# Designing a nanobody against a Loktanella DUF3572 protein

A surface that mixes oily and charged side chains poses an awkward chemical problem. A binder can gain by shielding the nonpolar groups from water, but it pays for any polar group it buries without a partner. We meet this problem at a mostly helical site on a DUF3572 domain-containing protein from an unclassified Loktanella. All structures and outcomes here are computed, and none has been checked by experiment.

Target sequence: MTPEYAEIIALQALAHVVADQDLSAAFMGPNGLSAGDMRAGATDPAFLAALLEFLCQRDDWVMAFCDAHGHAYEVPMQARYSLPGNEEVSWT

Starting nanobody (VHH): EVQLQASGGGLVQAGGSLRLSCAASRSLLSIILMGWYRQAPGKQRELVASIDSDDTKQYPDSVKGRFAISRDNAENTVYLQMNSLKPEDTAVYYCNTIDRDLRQFWGQGTQVTVSS

The predicted pose of the binder on its target:
């Protein structure tokens, strides 16, 4: 998928995580993140990639997101590796 | 809070066109992502168009070249122009927004029915 489409998927995932108290606590707590950090992350490809990687840690999280937004279950991981600059990082 | 009002659906013959409108209760300048989704009976909801605050637009292959998303910030309205409609485009169409605080809002659906 294109980097622009991957960014759209990532923004949907970010909003999905923010809206779910269990997901937001699981992502934000261990990383020391504030609501402000989440908003700033919306324009940061590395942050969005980390969010998608977090979401993809569990099949039930991926399925809930994809069912809510009408995506095939492989889409969040494809987006993770299609974001700008992440292809080189994921190999190292 | 953002309220979204979708309209413009209806019955149309295959090959026809429709234009959907999604009026927002707040300024579109506070919105970072807007999208149109559709859901047919017994099927999962699917994204058919999106537009971000920079006017970057995306479409799945199933509608690319037939559907066009646009927005009018003065009217706080997002549009979906649907051309060359097919019976498989029959669905309830929903608009969706994500605001700067990362809150997601869904509009009420508008029915689109394409007869063969």
């Amino acid at each position: 998928m294109t980097p622009e489409y991957a960014e759209i998927i990532a923004l949907q995932a970010l909003a999905h995580v923010v809206a779910d108290q269990d997901l937001s606590a699981a992502f934000m707590g261990p990383n020391g993140l504030s609501a402000g950090d989440m908003r700033a992350g919306a324009t940061d490809p590395a942050f969005l990639a980390a969010l998608l990687e977090f979401l993809c840690q569990r099949d039930d999280w991926v399925m809930a997101f994809c069912d809510a937004h009408g995506h095939a279950y492989e889409v969040p991981m494809q987006a993770r590796y299609s974001l700008p600059g992440n292809e080189e990082v994921s190999w190292t | 809070e953002v309220q979204l009002q979708a309209s413009g659906g209806g019955l149309v013959q295959a090959g026809g066109s429709l234009r959907l409108s999604c009026a927002a209760s707040r300024s579109l300048l506070s919105i970072i992502l807007m999208g149109w989704y559709r859901q047919a009976p017994g099927k999962q909801r699917e994204l058919v168009a999106s537009i971000d605050s920079d006017d970057t637009k995306q479409y799945p292959d199933s509608v690319k070249g037939r559907f066009a998303i646009s927005r009018d910030n003065a009217e706080n309205t997002v549009y979906l122009q649907m051309n060359s409609l097919k019976p498989e485009d029959t669905a309830v169409y929903y608009c969706n927004t994500i605001d700067r605080d990362l809150r997601q809002f869904w509009g009420q659906g508008t029915q689109v029915t394409v007869s063969s």

Residues are numbered sequentially along each chain, not by an antibody scheme. At the start, the binder's CDR2 lies over target E4, Y5, E7 and I8, while CDR3 reaches the stretch from Q12 to V18, along with M38, R39 and H69. CDR1 and the framework also make contact. Each step alters the best design so far, which we call the parent.

## 1. L102→W

Binder L102, in CDR3, rests against target L14, V18, M38 and R39. The L102→W variant is predicted to be a far weaker binder than the parent. It cannot be placed on the target with confidence, so there are no new contacts to read. A rigid indole may simply not fit where leucine does. We keep the parent.

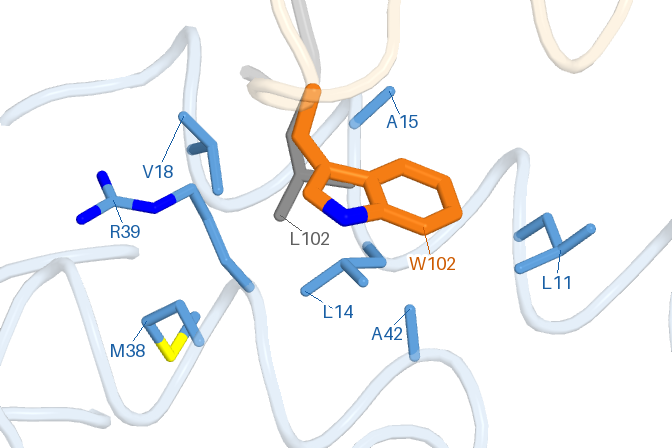
L102→W beside target L14, V18, M38 and R39, with the old side chain gray, the new one orange and target residues blue. Throughout, dashed lines are the polar contacts of just the one model drawn; the discussion ignores those that don't recur across predictions.

## 2. I98→S and R100→W

Both positions are in CDR3: I98 lies against target Q12 and A15, while R100 only grazes target R39. With these changes in place, the binder is expected to bind much worse, and we discard them. Again no reliable complex emerges. Serine gives up nonpolar surface and tryptophan adds ring bulk, but we cannot separate their effects.

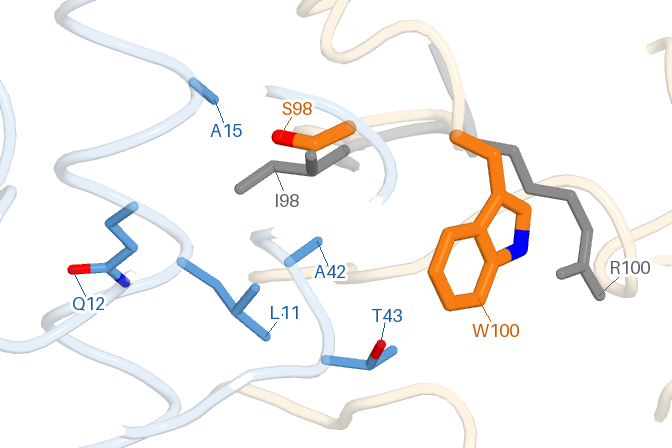
I98→S and R100→W, with target L11, Q12, A15, A42 and T43.

## 3. S50→Y and L102→N

S50 in CDR2 touches target I8, and L102 covers the patch around target L14, V18, M38 and R39. The predicted affinity conferred by the pair trails that of the parent, which stays.

Y50 still meets I8. N102 keeps L14 and V18 and hydrogen-bonds to the M38 backbone, but no longer packs against M38 or R39. An amide may be a poor substitute on this oily patch, though either change could be responsible.

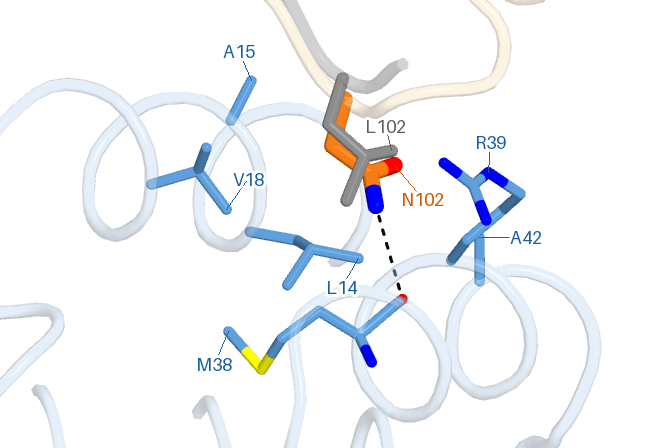
L102→N, with target L14, V18, M38 and R39.

## 4. D52→L

D52 in CDR2 holds its carboxylate close to that of target E7. Modelled in complex with the target, the D52→L variant is seemingly a stronger binder, and it becomes the parent.

L52 packs against target E7 and I8, and binder Y37 gains a hydrogen bond to target H69. The likely benefit is twofold: repulsion between like charges disappears, and nonpolar contact replaces it. Remember that glutamate has methylene groups on which a leucine can rest.

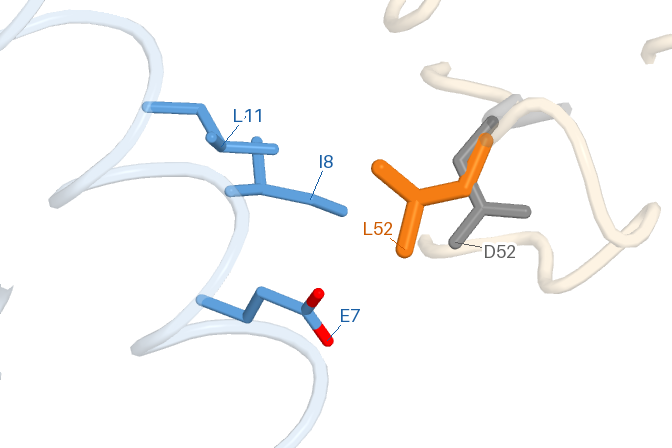
D52→L, with target E7, I8 and L11.

## 5. L52→Q

We now replace the leucine lying against target E7 and I8 with glutamine. Variant L52→Q behaves in the prediction as a compromised binder, so leucine stays.

Q52 only skims target E4, E7, I8 and L11, and the bond from binder Y37 to target H69 is lost. Since glutamine is also uncharged, leucine probably contributes packing as well as relief from repulsion.

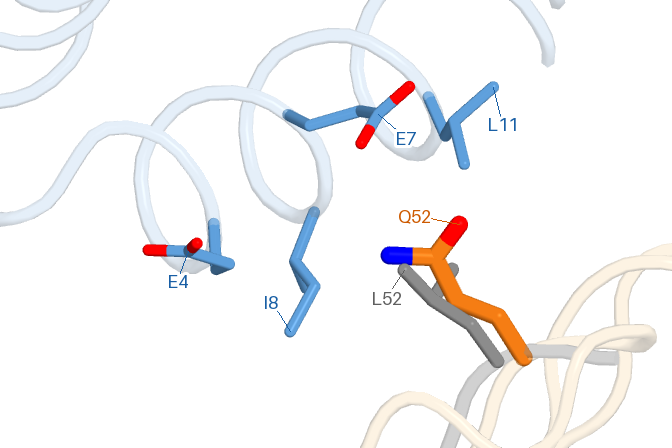
L52→Q, with target E4, E7, I8 and L11.

## 6. I32→M

I32 in CDR1 makes only glancing contact with target L11 and A42. In this model, I32→M appears to leave the binder about as good at binding as before, and it is not adopted.

The longer methionine does settle against both residues, and binder L33 picks up target Q12. These contacts bring no clear gain, perhaps because ordering a flexible side chain has its own cost.

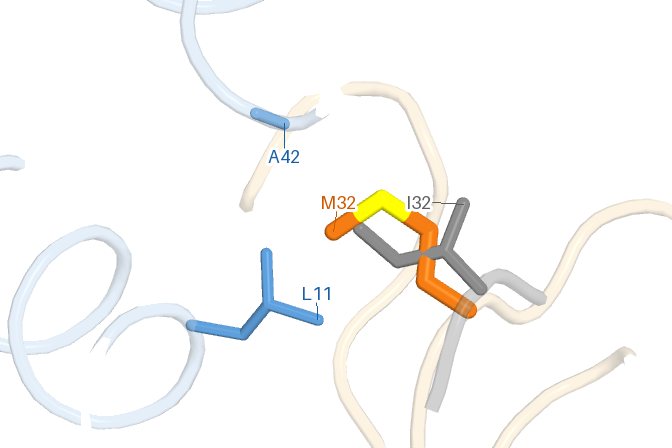
I32→M, with target L11 and A42.

## 7. I98→H

Here I98, the CDR3 residue against target Q12 and A15, changes alone. The I98→H variant is computed to be a much weaker binder than the parent, which we retain.

No trustworthy arrangement of the complex is found. A flat, polar imidazole probably cannot stand in for a branched hydrocarbon here. Unlike step 2, this step isolates position 98 as sensitive.

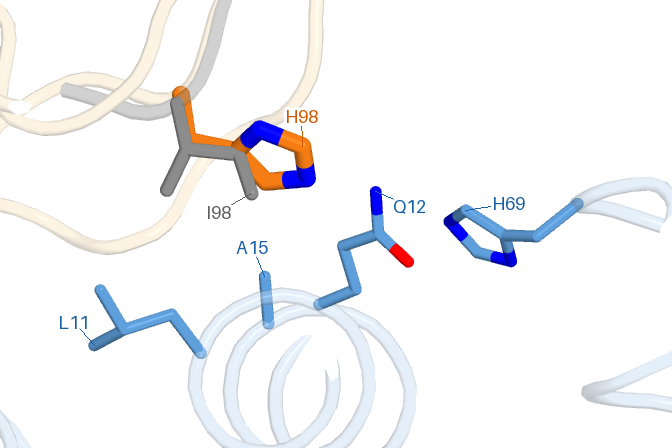
I98→H, with target L11, Q12, A15 and H69.

## 8. S50→T

Threonine adds a methyl group to the CDR2 serine that touches target I8. With S50→T in place, the modelled binder plausibly binds about the same, so the parent is unchanged. T50 meets I8 just as serine does, and the extra methyl seems too small a difference to matter.

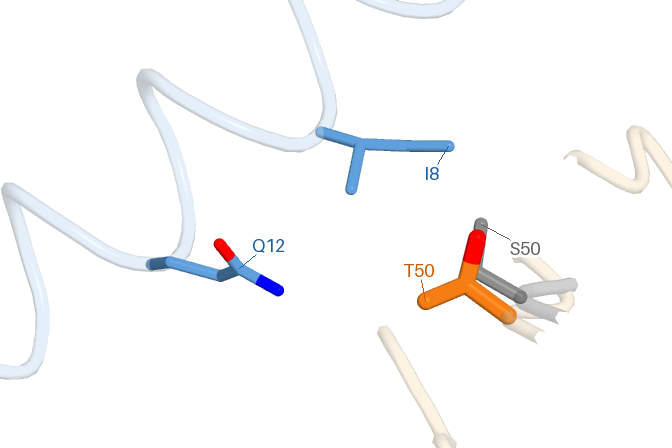
S50→T, with target I8 and Q12.

## 9. T56→H

T56 in CDR2 leans on target E4. The predicted affinity conferred by T56→H roughly equals that of the parent, and we keep threonine.

H56 also leans on E4, suggesting a tolerant position. The hydrogen bond from binder Y37 to target H69 disappears without evident cost, so we should be wary of using that bond to explain other outcomes.

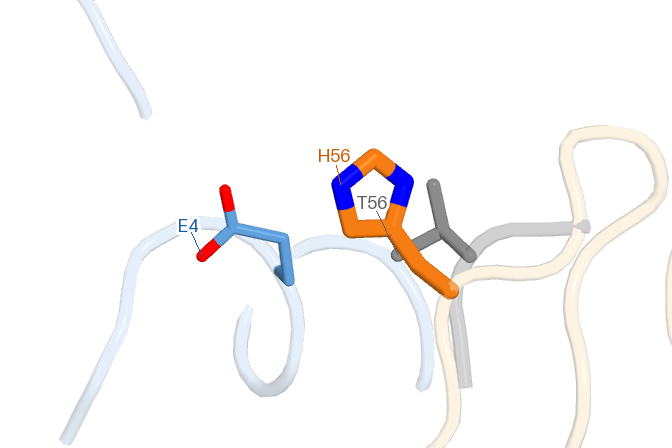
T56→H, with target E4.

## 10. S50→G and L102→Q

These changes remove the side chain facing target I8 and put an amide where leucine meets target L14, V18, M38 and R39. Modelled with the target, the variant is seemingly a far weaker binder, and we drop it.

G50 scarcely reaches I8. Q102 contacts L14, A15 and V18 but lets go of M38 and R39. Both sites lose packing, and either or both could account for the result.

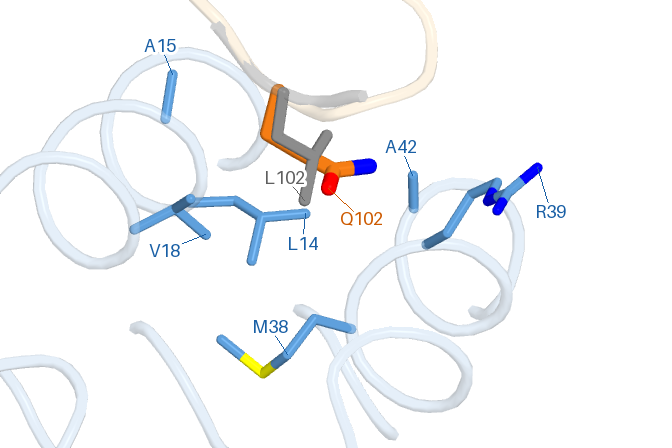
L102→Q, with target L14, A15, V18, M38 and R39.

## 11. S50→Y

Tyrosine now replaces the serine beside target I8 with no accompanying change. Variant S50→Y behaves as a poorer binder in the prediction and is not kept.

Y50 still contacts I8, while binder Y37 loses its bond to target H69. These contacts do not explain the result well. One possibility is that the hydroxyl, carried out on the end of a ring, lands where it lacks a partner. The outcome in step 3 therefore need not come from N102 alone.

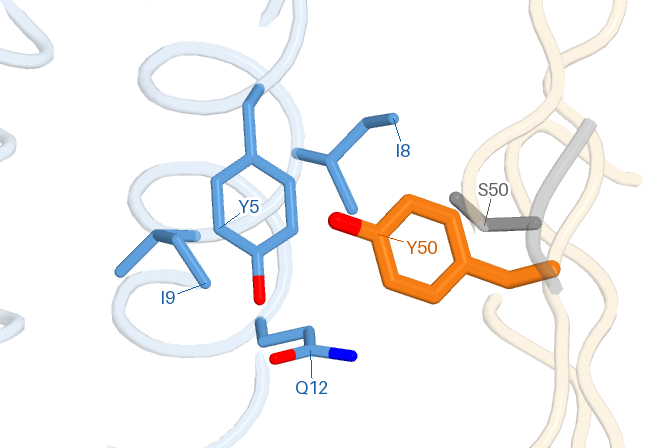
S50→Y, with target Y5, I8, I9 and Q12.

## 12. Q58→W

In the parent, Q58 of CDR2 lies across target Y5 and I8. In this model, Q58→W appears to leave the binder better at binding the target, and we carry it forward.

W58 has the same partners. A broad indole probably covers an aromatic ring and an aliphatic side chain more effectively than a slender amide can.

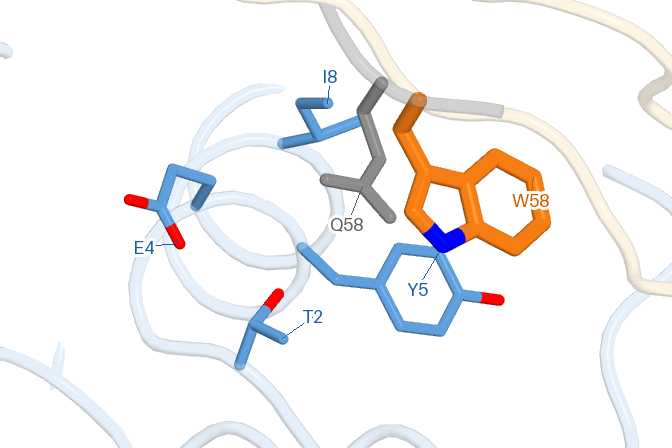
Q58→W, with target T2, E4, Y5 and I8.

## 13. S50→F

We return to the serine against target I8, now with W58 present. The S50→F variant is predicted to be a stronger binder and becomes the new parent.

F50 packs on I8, and the interface shifts around it. Binder Y37 hydrogen-bonds to the backbone of target H69, and binder I98 reaches target L11. Meanwhile binder L52 leaves I8, and binder D101 loses its packing and salt bridge with target R39.

A wholly nonpolar ring plausibly suits I8. Phenylalanine is tyrosine without the hydroxyl, which supports our suspicion in step 11, but the parents differ, so W58 may also matter.

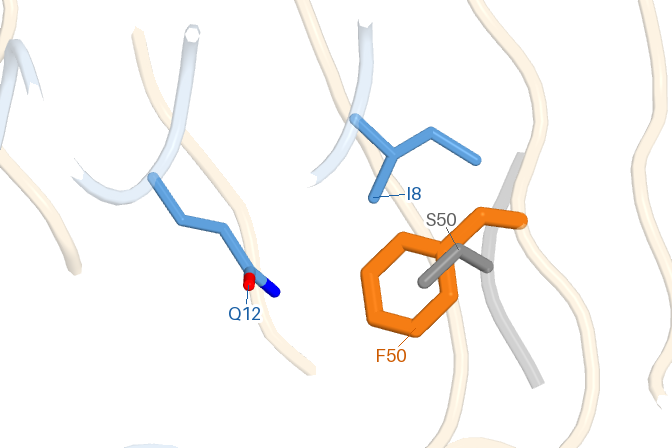
S50→F, with target I8 and Q12.

## 14. L52→T

L52 now rests on target E7. With L52→T in place, the binder is expected to bind worse, so leucine remains.

T52 hardly reaches E7, and the newly gained contacts of binder Y37 with the target H69 backbone and binder I98 with target L11 both vanish. Together with aspartate and glutamine, threonine suggests that this position needs nonpolar bulk.

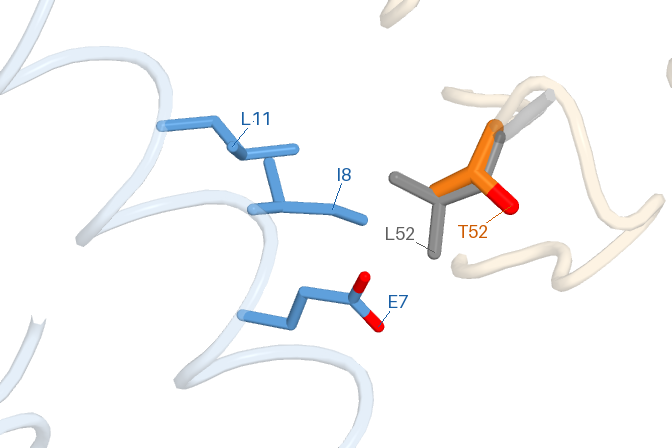
L52→T, with target E7, I8 and L11.

## 15. I98→L and R100→K

Both CDR3 changes are chemically conservative. I98 contacts target L11, Q12 and A15, and R100 brushes target R39. The computed affinity conferred by the pair falls far below that of the parent, and neither is kept.

L98 holds L11 and A15 but loses Q12, K100 still only brushes R39, and binder Y37 loses its bond to the target H69 backbone. Given step 7, isoleucine's particular branching may matter, but we cannot exclude an effect of K100.

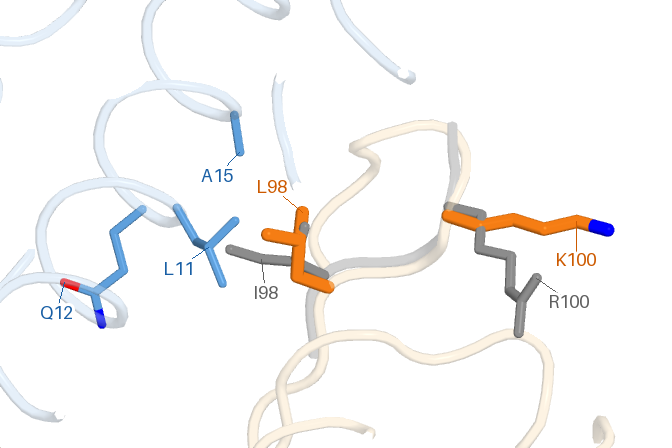
I98→L and R100→K, with target L11, Q12 and A15.

## 16. M34→A and Q104→E

M34 in CDR1 has no persistent contact with the target, while Q104 in CDR3 hydrogen-bonds to target H69. Modelled in complex, this variant is seemingly a stronger binder, and we adopt both changes.

E104 keeps the hydrogen bond and also packs against H69. A34 remains out of steady contact, and binder I98 loses target L11. A carboxylate may be the better partner for histidine, especially if the ring is protonated. However, A34 could act indirectly through the binder's fold, so neither change earns the credit alone.

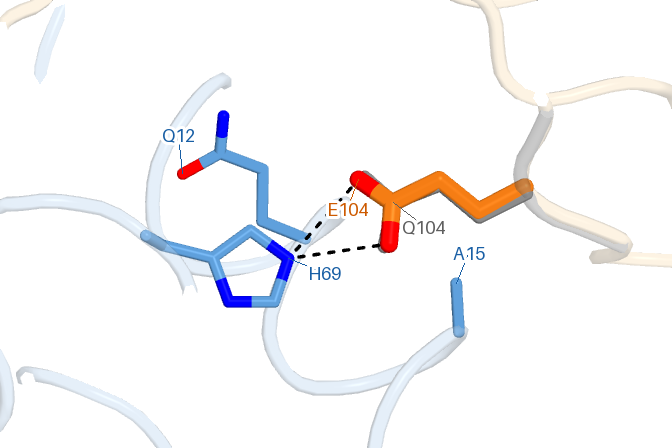
Q104→E, with target Q12, A15 and H69.

## The resulting design

The best design carries M34→A, S50→F, D52→L, Q58→W and Q104→E. It is predicted to bind far better than the starting nanobody, and its interface is modelled with confidence.

Final sequence: EVQLQASGGGLVQAGGSLRLSCAASRSLLSIILAGWYRQAPGKQRELVAFILSDDTKWYPDSVKGRFAISRDNAENTVYLQMNSLKPEDTAVYYCNTIDRDLREFWGQGTQVTVSS

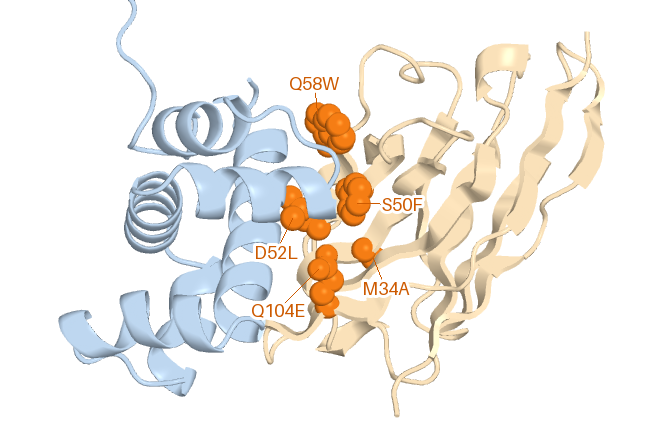
The whole final complex, with the target pale blue, the binder pale orange and the side chains that differ from the start as orange spheres.

## What this target wants

The predictions favor nonpolar cover for the helix bearing target Y5, E7 and I8. Binder W58 spans Y5 and I8, F50 and L33 also meet I8, and L52 rests on E7. They disfavor an acid or the polar residues tried at binder position 52, and tyrosine at 50, at least without W58. Binder positions 32 and 56 look more forgiving.

In CDR3, they favor keeping the branched hydrocarbons: I98 against target Q12 and A15, and L102 against target L14, V18, M38 and R39. Avoid histidine at 98 and tryptophan at 102. The other replacements there also fare poorly, though only in paired changes.

Polar groups appear best placed where they have partners. Framework Y37 hydrogen-bonds to target Q12 and the H69 backbone, and binder E104, favored together with A34, engages H69. Overall, the predictions favor close-fitting nonpolar side chains along the helices, with hydrogen-bonding groups gathered around target Q12 and H69.